The binder, a 117-residue nanobody, covered a largely helical surface and the adjoining strands of the virulence-associated protein D region from Peptoniphilus. Nothing was measured experimentally: all structures and binding effects were computed predictions.

Target sequence: MYAIVLDLNFEILKNHFEDPHKIAFDEISHELNKFAFEKTTGNIFIHRLEKDGLKDLYRAINRLSTIPWLKDSIRELRAFKIEDWSNFTSIIKES

Starting nanobody: QVQLQESGGGLVQPGGSLRLSCAASGSMKDMDLVGWYRQAPGKQRELVAAININGDTTYADSVKGRFTISRDNAKNTVYLQMNSLKPEDTAVYYCTAISLSPLDFYWGQGTQVTVSS

Predicted complex (target, then binder):
């Protein structure tokens, strides 16, 4: 699985959006969903499909690179390969 | 700033081979991902092959097993070895590169590959 981590500059986002956290990430989620990247908790987008992870990553980054307000607002954009993804929420809450 | 220059395109018979090269200004090792797109007449551009900094590769289903992408960081060059070429491989081939910080996507000028009898 591949993941995208996107860190945005909040002060720059204010210049583009009235409610910058919600609107900016909604726009990014809309674009990344086209390439099977789904937002998780926080600023992480996960490609959960077993096939085409690197292919979809390449195409997703190509698309994001054409969005001027996003380029202005990026503090950091990272991509990395995840071997496993685990959710321990229910285990912790049931304890 | 990175500039990409393709070479190695041309006319080839079905079943033949070509090797595309892409020379980059600056260091290719600074690019997080490098790859090749192609555009056939009347079609949208499609990703053909890509390779990341760790050497992981991906290919379009239509070229898997026939095409091989590689990179030589010392020569600032990316290669696409194309074997068992078919008429449907006829397209303009673009070298591409991705930088993530800052976010940039670079395109070469393109090189024509024509597979015809």
């Amino acid at each position: 699985m591949y993941a995208i981590v996107l860190d945005l500059n909040f002060e720059i986002l204010k210049n583009h959006f009235e409610d910058p956290h919600k609107i900016a990430f909604d726009e990014i989620s809309h674009e990344l969903n086209k390439f099977a990247f789904e937002k998780t908790t926080g600023n992480i987008f996960i490609h959960r499909l077993e096939k085409d992870g690197l292919k979809d990553l390449y195409r997703a980054i190509n698309r994001l690179s054409t969005i001027p307000w996003l380029k202005d607002s990026i503090r950091e954009l990272r991509a990395f390969k995840i071997e496993d993804w685990s959710n321990f929420t229910s285990i912790i809450k049931e304890s | 700033q990175v500039q990409l220059q393709e070479s190695g395109g041309g006319l080839v018979q079905p079943g033949g081979s070509l090797r595309l090269s892409c020379a980059a200004s600056g260091s290719m090792k600074d690019m997080d991902l490098v790859g090749w797109y192609r555009q056939a007449p009347g079609k949208q551009r499609e990703l053909v092959a890509a390779i990341n900094i760790n050497g992981d590769t991906t290919y379009a289903d239509s070229v898997k097993g026939r095409f091989t992408i590689s990179r030589d960081n010392a020569k600032n060059t990316v290669y696409l070895q194309m074997n068992s070429l078919k008429p449907e491989d006829t397209a303009v081939y673009y070298c591409t590169a991705i930088s993530l910080s800052p976010l940039d996507f670079y395109w070469g000028q393109g090189t024509q590959v024509t597979v015809s009898s």

Residues were numbered sequentially along each chain, without an antibody scheme. Initially, all three binder CDRs and part of the framework surrounded the helical target residue Y58, while CDR3 extended toward target K71 and L77. Each step modified the best design so far, termed the reference.

Step 1 introduced F105K in CDR3, where the phenylalanine lay against target Y58 and N62. The resulting nanobody was predicted to bind more loosely than the reference. It could not be placed reliably on the target, possibly because a flexible, charged lysine was a poor substitute for a flat aromatic ring.

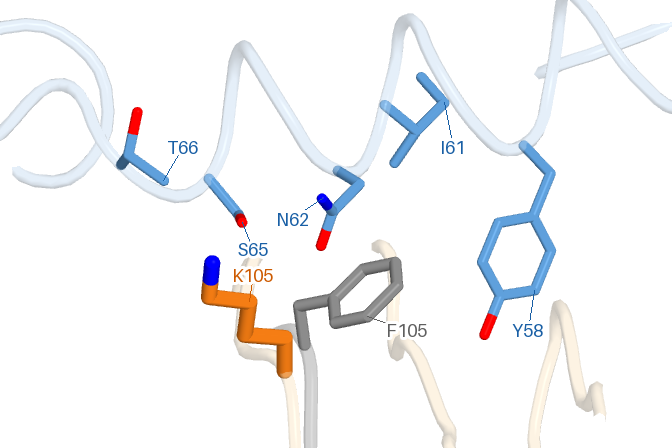
F105K near target Y58, I61 and N62, with the old side chain gray, the new one orange and target residues blue. The close-ups each come from a single predicted structure, whose polar contacts are dashed; a bond that most other predictions lack is treated as absent in the text.

Step 2 introduced L33M in CDR1, where the leucine contacted target L57 and Y58. Against the reference, predicted binding improved, and M33 was carried forward. Methionine touched the same residues, so the contacts did not explain the gain; its flexible, nonpolar chain may have fitted more closely.

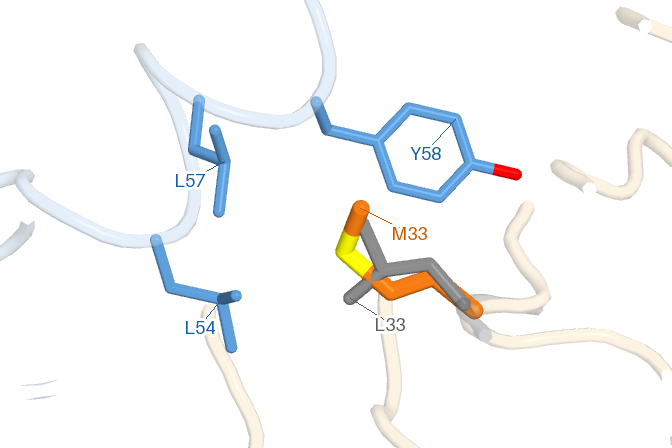
L33M beside target L54, L57 and Y58.

Step 3 combined G35D in CDR1 with L103T in CDR3. The glycine backbone hydrogen-bonded to target Y58, and the leucine met target L64, S65 and I74. Together, the substitutions sharply reduced predicted binding. No reliable pose emerged. Either the added charge or the lost hydrophobic surface could have been responsible.

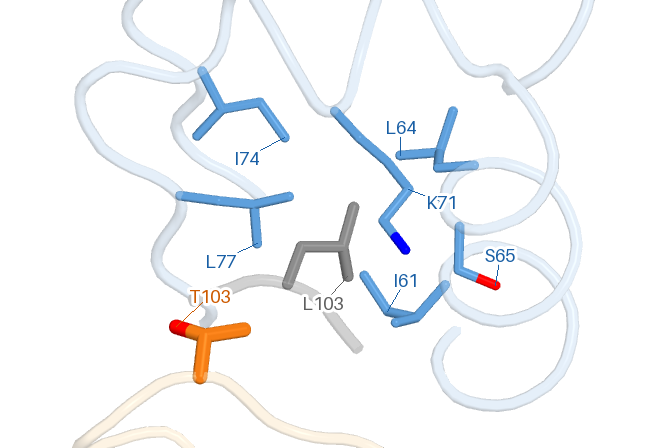
L103T near target L64, S65 and I74, with the variant laid onto the earlier pose.

Step 4 paired N52T in CDR2 with P102R in CDR3. The asparagine grazed target Y2 and L54, and the proline had no consistent partner. This variant was predicted to bind more tightly and became the reference. T52 packed against target L54, plausibly through its methyl group, whereas R102 only brushed target K71. Binder D56 gained a hydrogen bond to target Y2, and binder L103 gained packing with target L70 and a backbone hydrogen bond to K71. Neither substitution could be credited alone.

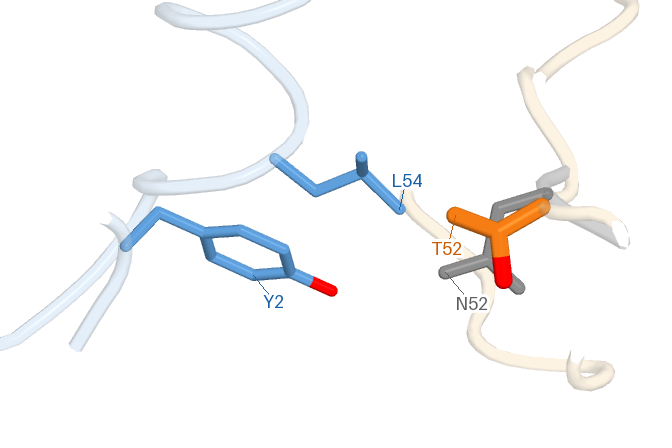
N52T beside target Y2 and L54.

Step 5 introduced L103I. The leucine sat among target L64, S65, L70, K71, I74 and L77. The comparison showed stronger predicted binding, and I103 joined the reference. Isoleucine kept most of that packing and the backbone bond to target K71. Binder S101 now formed a backbone-to-backbone hydrogen bond with target L77, and binder R102 bonded through its backbone to target K71 and also to the backbone of I74. An unfavorable approach of binder D61 to target D52 disappeared. The β-branched side chain may have seated CDR3 better against the target strand.

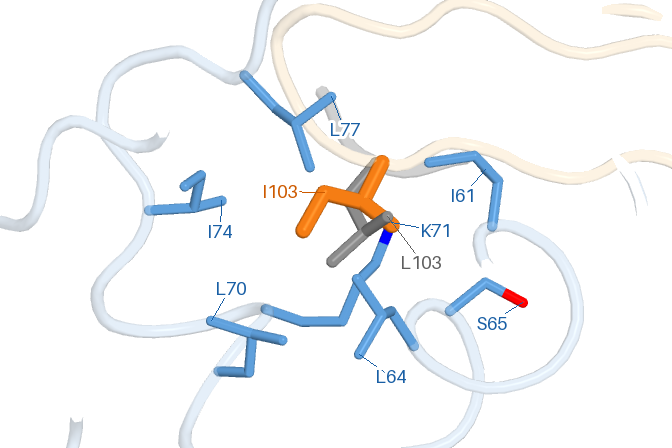
L103I among target L64, S65, L70, K71, I74 and L77.

Step 6 combined I98V and S101P in CDR3, where the isoleucine touched target Y58 and I61 and the serine backbone bonded to target L77. The pair left predicted binding essentially unaltered and was not retained. V98 no longer reached target I61, P101 preserved the backbone bond, and binder F105 gained contact with target S65. These differences may have been minor or mutually offsetting.

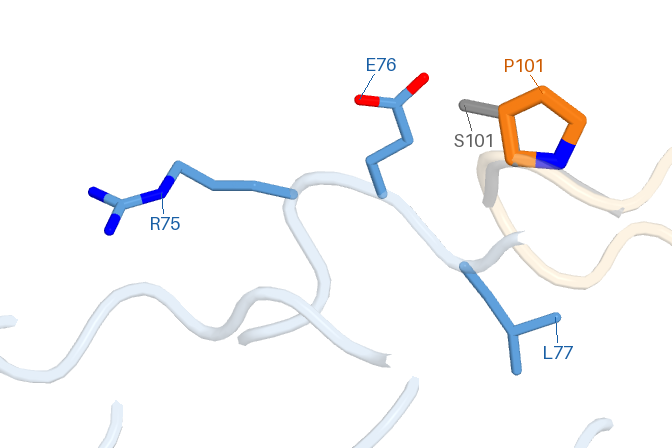
S101P beside target R75, E76 and L77.

Step 7 introduced I103Y, where the isoleucine occupied the pocket lined by target L64, S65, L70, I74 and L77. The product was predicted to be a much looser binder than the reference. It had no dependable pose, suggesting that a site accommodating leucine or isoleucine lacked room for tyrosine.

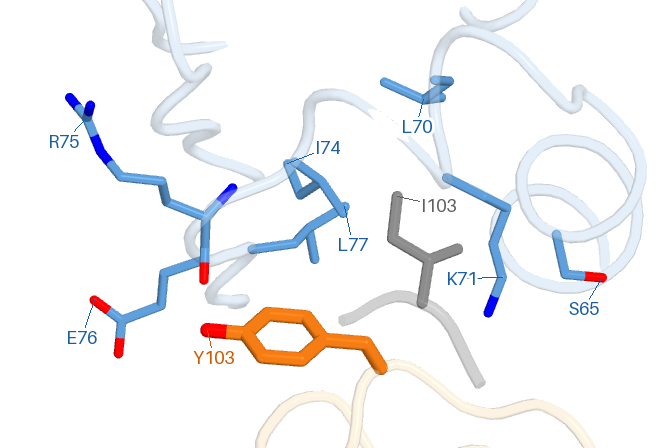
I103Y near target L70, I74 and L77, with the variant laid onto the earlier pose.

Step 8 introduced I98P, replacing the side chain that rested on target Y58 and I61. Relative to the reference, predicted binding was worse. Proline kept both contacts, but binder M33 lost target L57, and binder L100 lost target I61 and L77. Its ring probably distorted CDR3, at a cost not recovered by a new salt bridge from binder D61 to target K55 or by I103 packing on target K71.

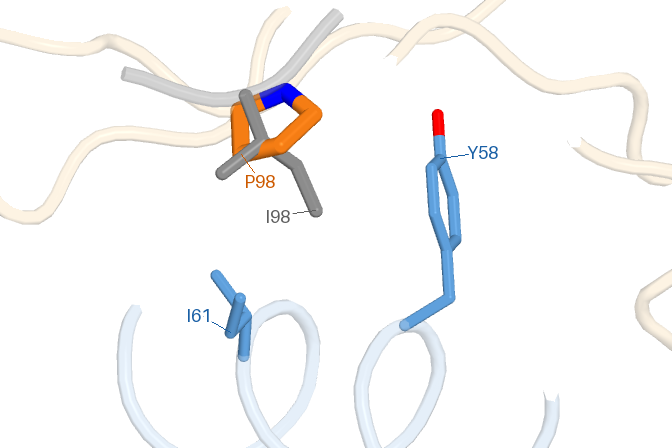
I98P beside target Y58 and I61.

Step 9 paired A50Y in CDR2 with A97M in CDR3. A50 packed against target Y58, which A97 scarcely reached. These substitutions greatly reduced predicted binding. No credible placement was found; crowding near target Y58 was a plausible cause, although the two enlargements were not separated.

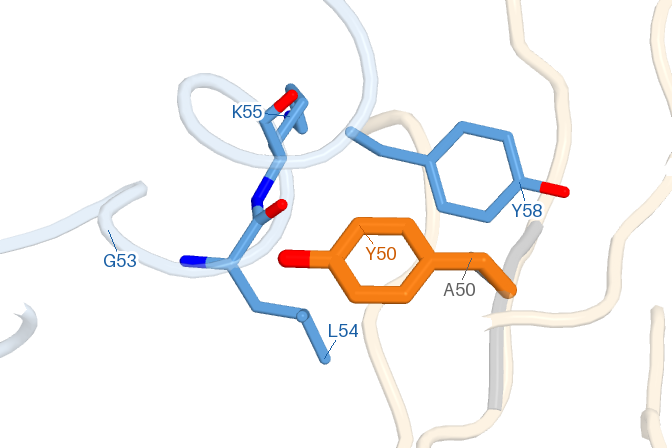
A50Y near target L54, K55 and Y58, with the variant laid onto the earlier pose.

Step 10 introduced G35A alone, at the glycine whose backbone bonded to target Y58. The resulting binder was predicted to be far weaker than the reference. Its pose was uncertain, suggesting that even a methyl group obstructed the close approach of the target tyrosine.

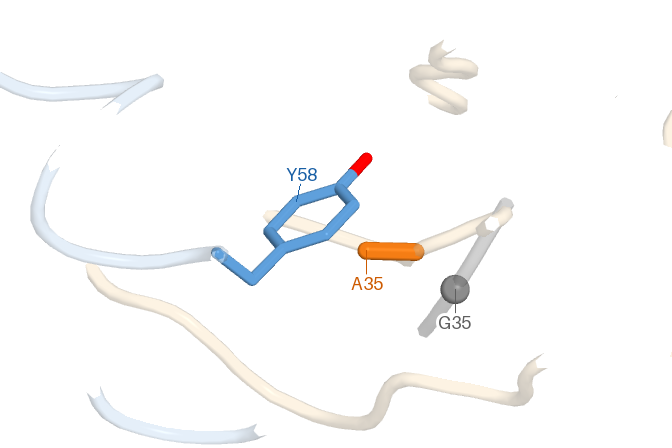
G35A beside target Y58.

Step 11 introduced S101R, where the serine engaged target L77 through its backbone. Predicted binding was equivalent to that of the reference, which was kept. Arginine preserved that bond and added packing and a salt bridge with target E76. Such an ion pair, if exposed to water, might barely repay the cost of desolvating its charges.

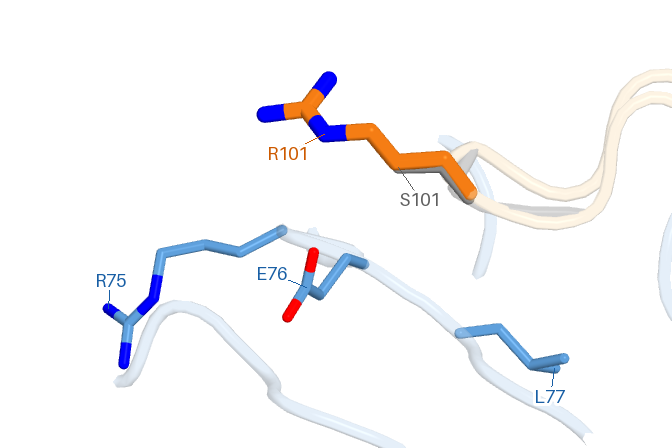
S101R beside target R75, E76 and L77.

Step 12 combined V34I and G35D in CDR1, where the valine skimmed target Y58 and the glycine hydrogen-bonded to it. The combination strongly reduced predicted binding. The nanobody adopted a different pose, with D35 forming a salt bridge to target R59 and I34 lacking a stable partner. Displacement by the aspartate was consistent with the G35A result, though V34I may have contributed.

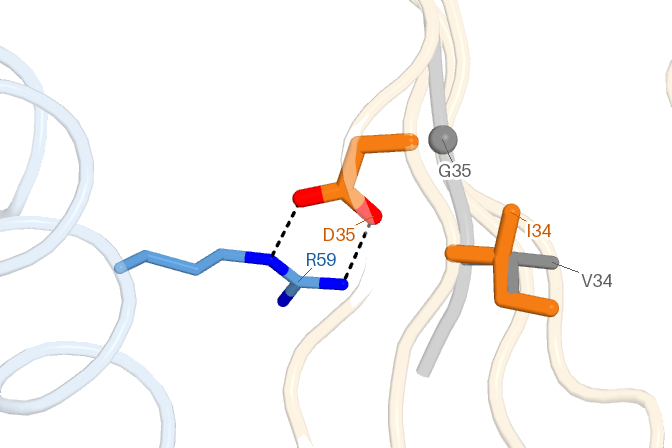
G35D and V34I with target R59, showing the old binder laid onto the new pose.

Step 13 introduced S101G, removing the side chain at the backbone link to target L77. This variant was predicted to bind about as tightly as the reference and was not adopted. The hydrogen bond persisted, indicating that the main chain probably supplied the useful interaction.

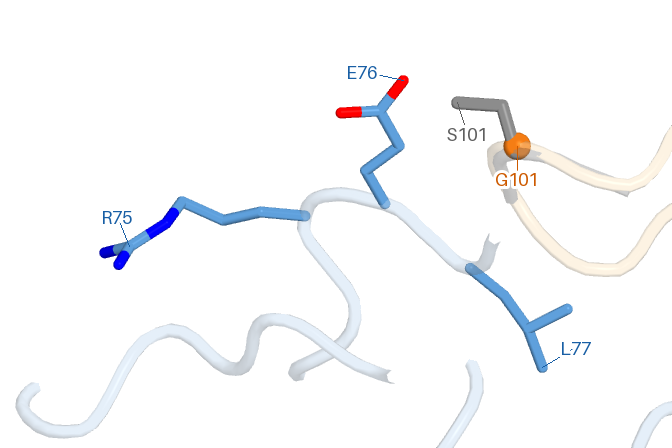
S101G beside target R75, E76 and L77.

Step 14 introduced G35N at the backbone contact with target Y58. Compared with the reference, predicted binding was far worse. The complex again lacked a reliable pose. Because nonpolar, neutral polar and acidic replacements had all fared poorly, lack of space was a likelier explanation than charge.

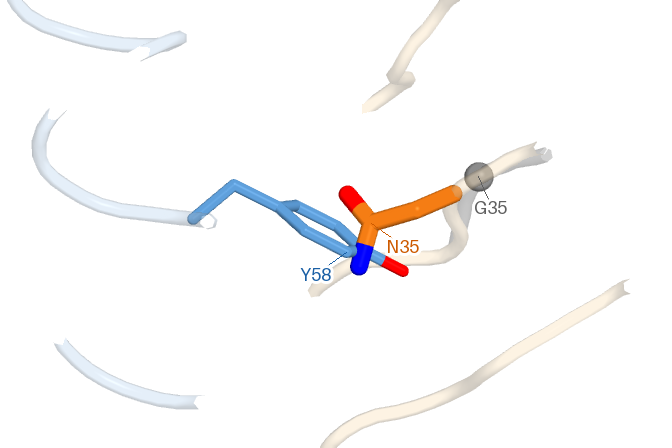
G35N near target Y58, with the variant laid onto the earlier pose.

Step 15 introduced A50I, where the alanine methyl met target Y58. In this nanobody, the substitution markedly reduced predicted binding. Isoleucine additionally reached target L54 and K55, but hydrogen bonds from binder D56, S101 and R102 to target Y2, L77 and K71, respectively, were lost. The extra bulk probably wedged the partners out of alignment.

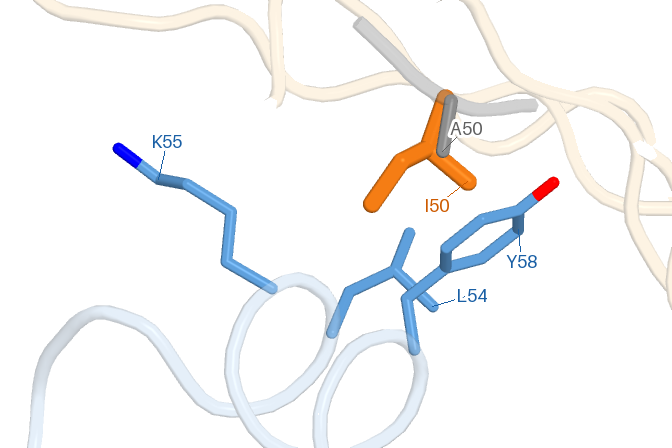
A50I beside target L54, K55 and Y58.

Step 16 paired V34I with D104W in CDR3. The valine had marginal contact with target Y58, and the aspartate formed a salt bridge with target K71. The resulting design was predicted to bind much more loosely than the reference. I34 remained marginal, while W104 exchanged the salt bridge for packing against target S65 and K71. The same hydrogen bonds as in step 15 disappeared, although binder D61 paired with target K55. Replacing the charge with a large ring may have shifted CDR3, but V34I was never tested alone.

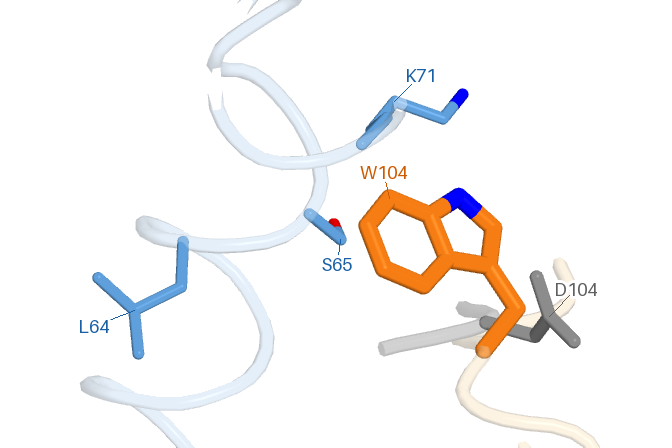
D104W beside target L64, S65 and K71.

Step 17 combined T58A in CDR2 with S101L. The threonine contacted target L54 and K55, and the serine backbone bonded to target L77. Against the reference, predicted binding declined. A58 retained only target L54, and L101 made no persistent contact. Binder R102 lost its bond to target I74, and binder F105 lost target I61. Binder D61 paired with target K55 but also approached the like-charged target D52. Tolerance of other residues at 101 pointed tentatively to T58A, without excluding the leucine.

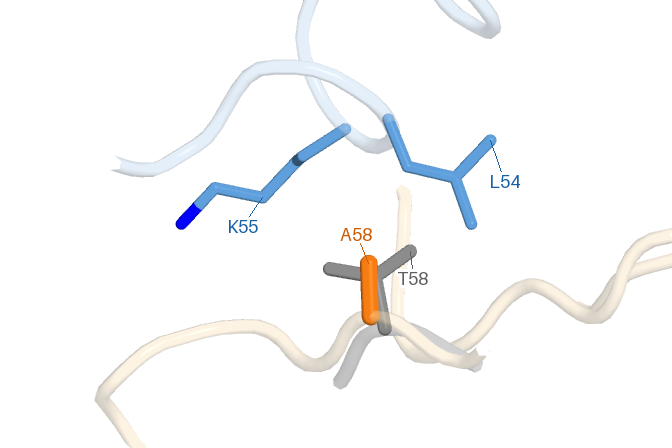
T58A beside target L54 and K55.

Step 18 introduced D56E in CDR2, where the aspartate hydrogen-bonded to target Y2 and formed a salt bridge with target K81. The substitution reduced predicted binding. Glutamate kept both interactions and added packing with target Y2 and L54. Binder D61 paired with target K55, while binder R102 lost its bond to target I74. The longer chain may have nudged the binder, but the contacts offered no clear explanation.

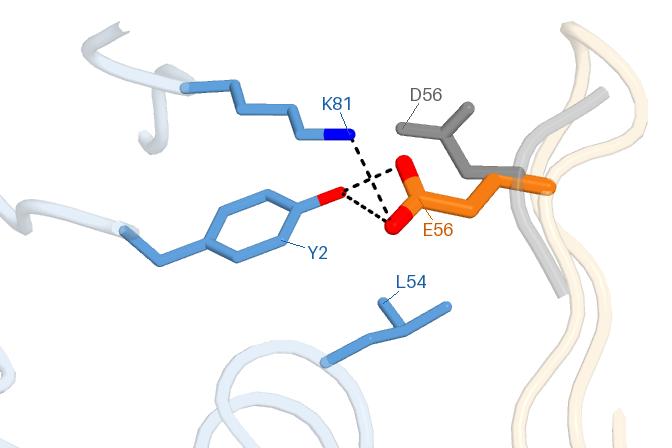
D56E beside target Y2, L54 and K81.

Step 19 introduced V34G, at a valine that only grazed target Y58. The variant was predicted to be a far looser binder than the reference. Glycine remained equally peripheral, yet the hydrogen bonds of binder S101 and R102 to target L77, K71 and I74 vanished. The valine may have supported the nanobody fold and, indirectly, CDR3.

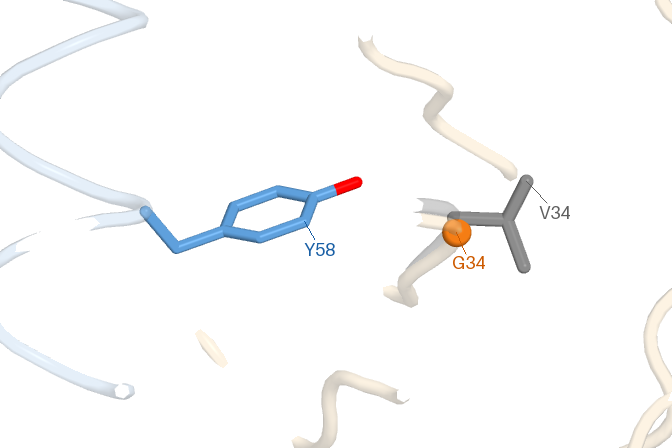
V34G near target Y58.

The best design was that of step 5, carrying L33M, N52T, P102R and L103I. It was predicted to bind far better than the starting nanobody, with a confidently modelled interface.

Final sequence: QVQLQESGGGLVQPGGSLRLSCAASGSMKDMDMVGWYRQAPGKQRELVAAITINGDTTYADSVKGRFTISRDNAKNTVYLQMNSLKPEDTAVYYCTAISLSRIDFYWGQGTQVTVSS

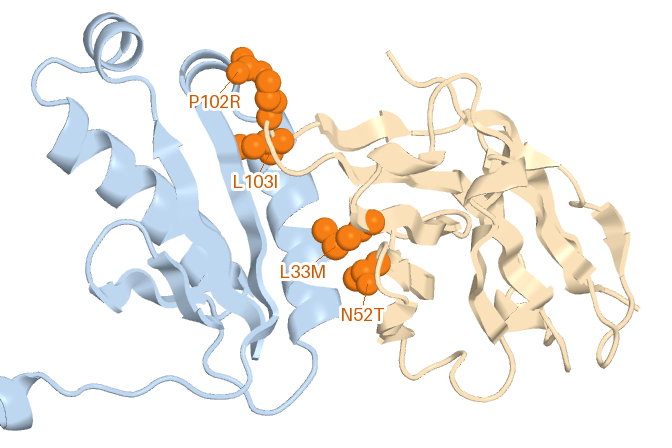
The final complex, with the target pale blue, the binder pale orange and side chains differing from the start as orange spheres.

Overall, the predictions favored a close enclosure of target Y58: glycine at binder position 35 and alanine at 50 left room, binder T96 supplied hydrogen bonds, and binder M33, Y37, L47, I98 and F105 provided nonpolar packing. The pocket around target L64, L70, I74 and L77 favored a medium aliphatic residue at binder 103, with isoleucine preferred to leucine. Binder 101 accepted varied side chains while its backbone bond to target L77 survived, and R102 added hydrogen bonds nearby. At the margins, the favored design placed binder T52 and T58 against target L54, and aspartates at binder 56 and 104 opposite target K81 and K71. The predictions argued against any side chain at binder 35, bulk at 50 or 103, glycine at 34, proline at 98, glutamate at 56 and lysine at 105. Additional local contacts brought no predicted benefit when the CDR3 hydrogen bonds were lost.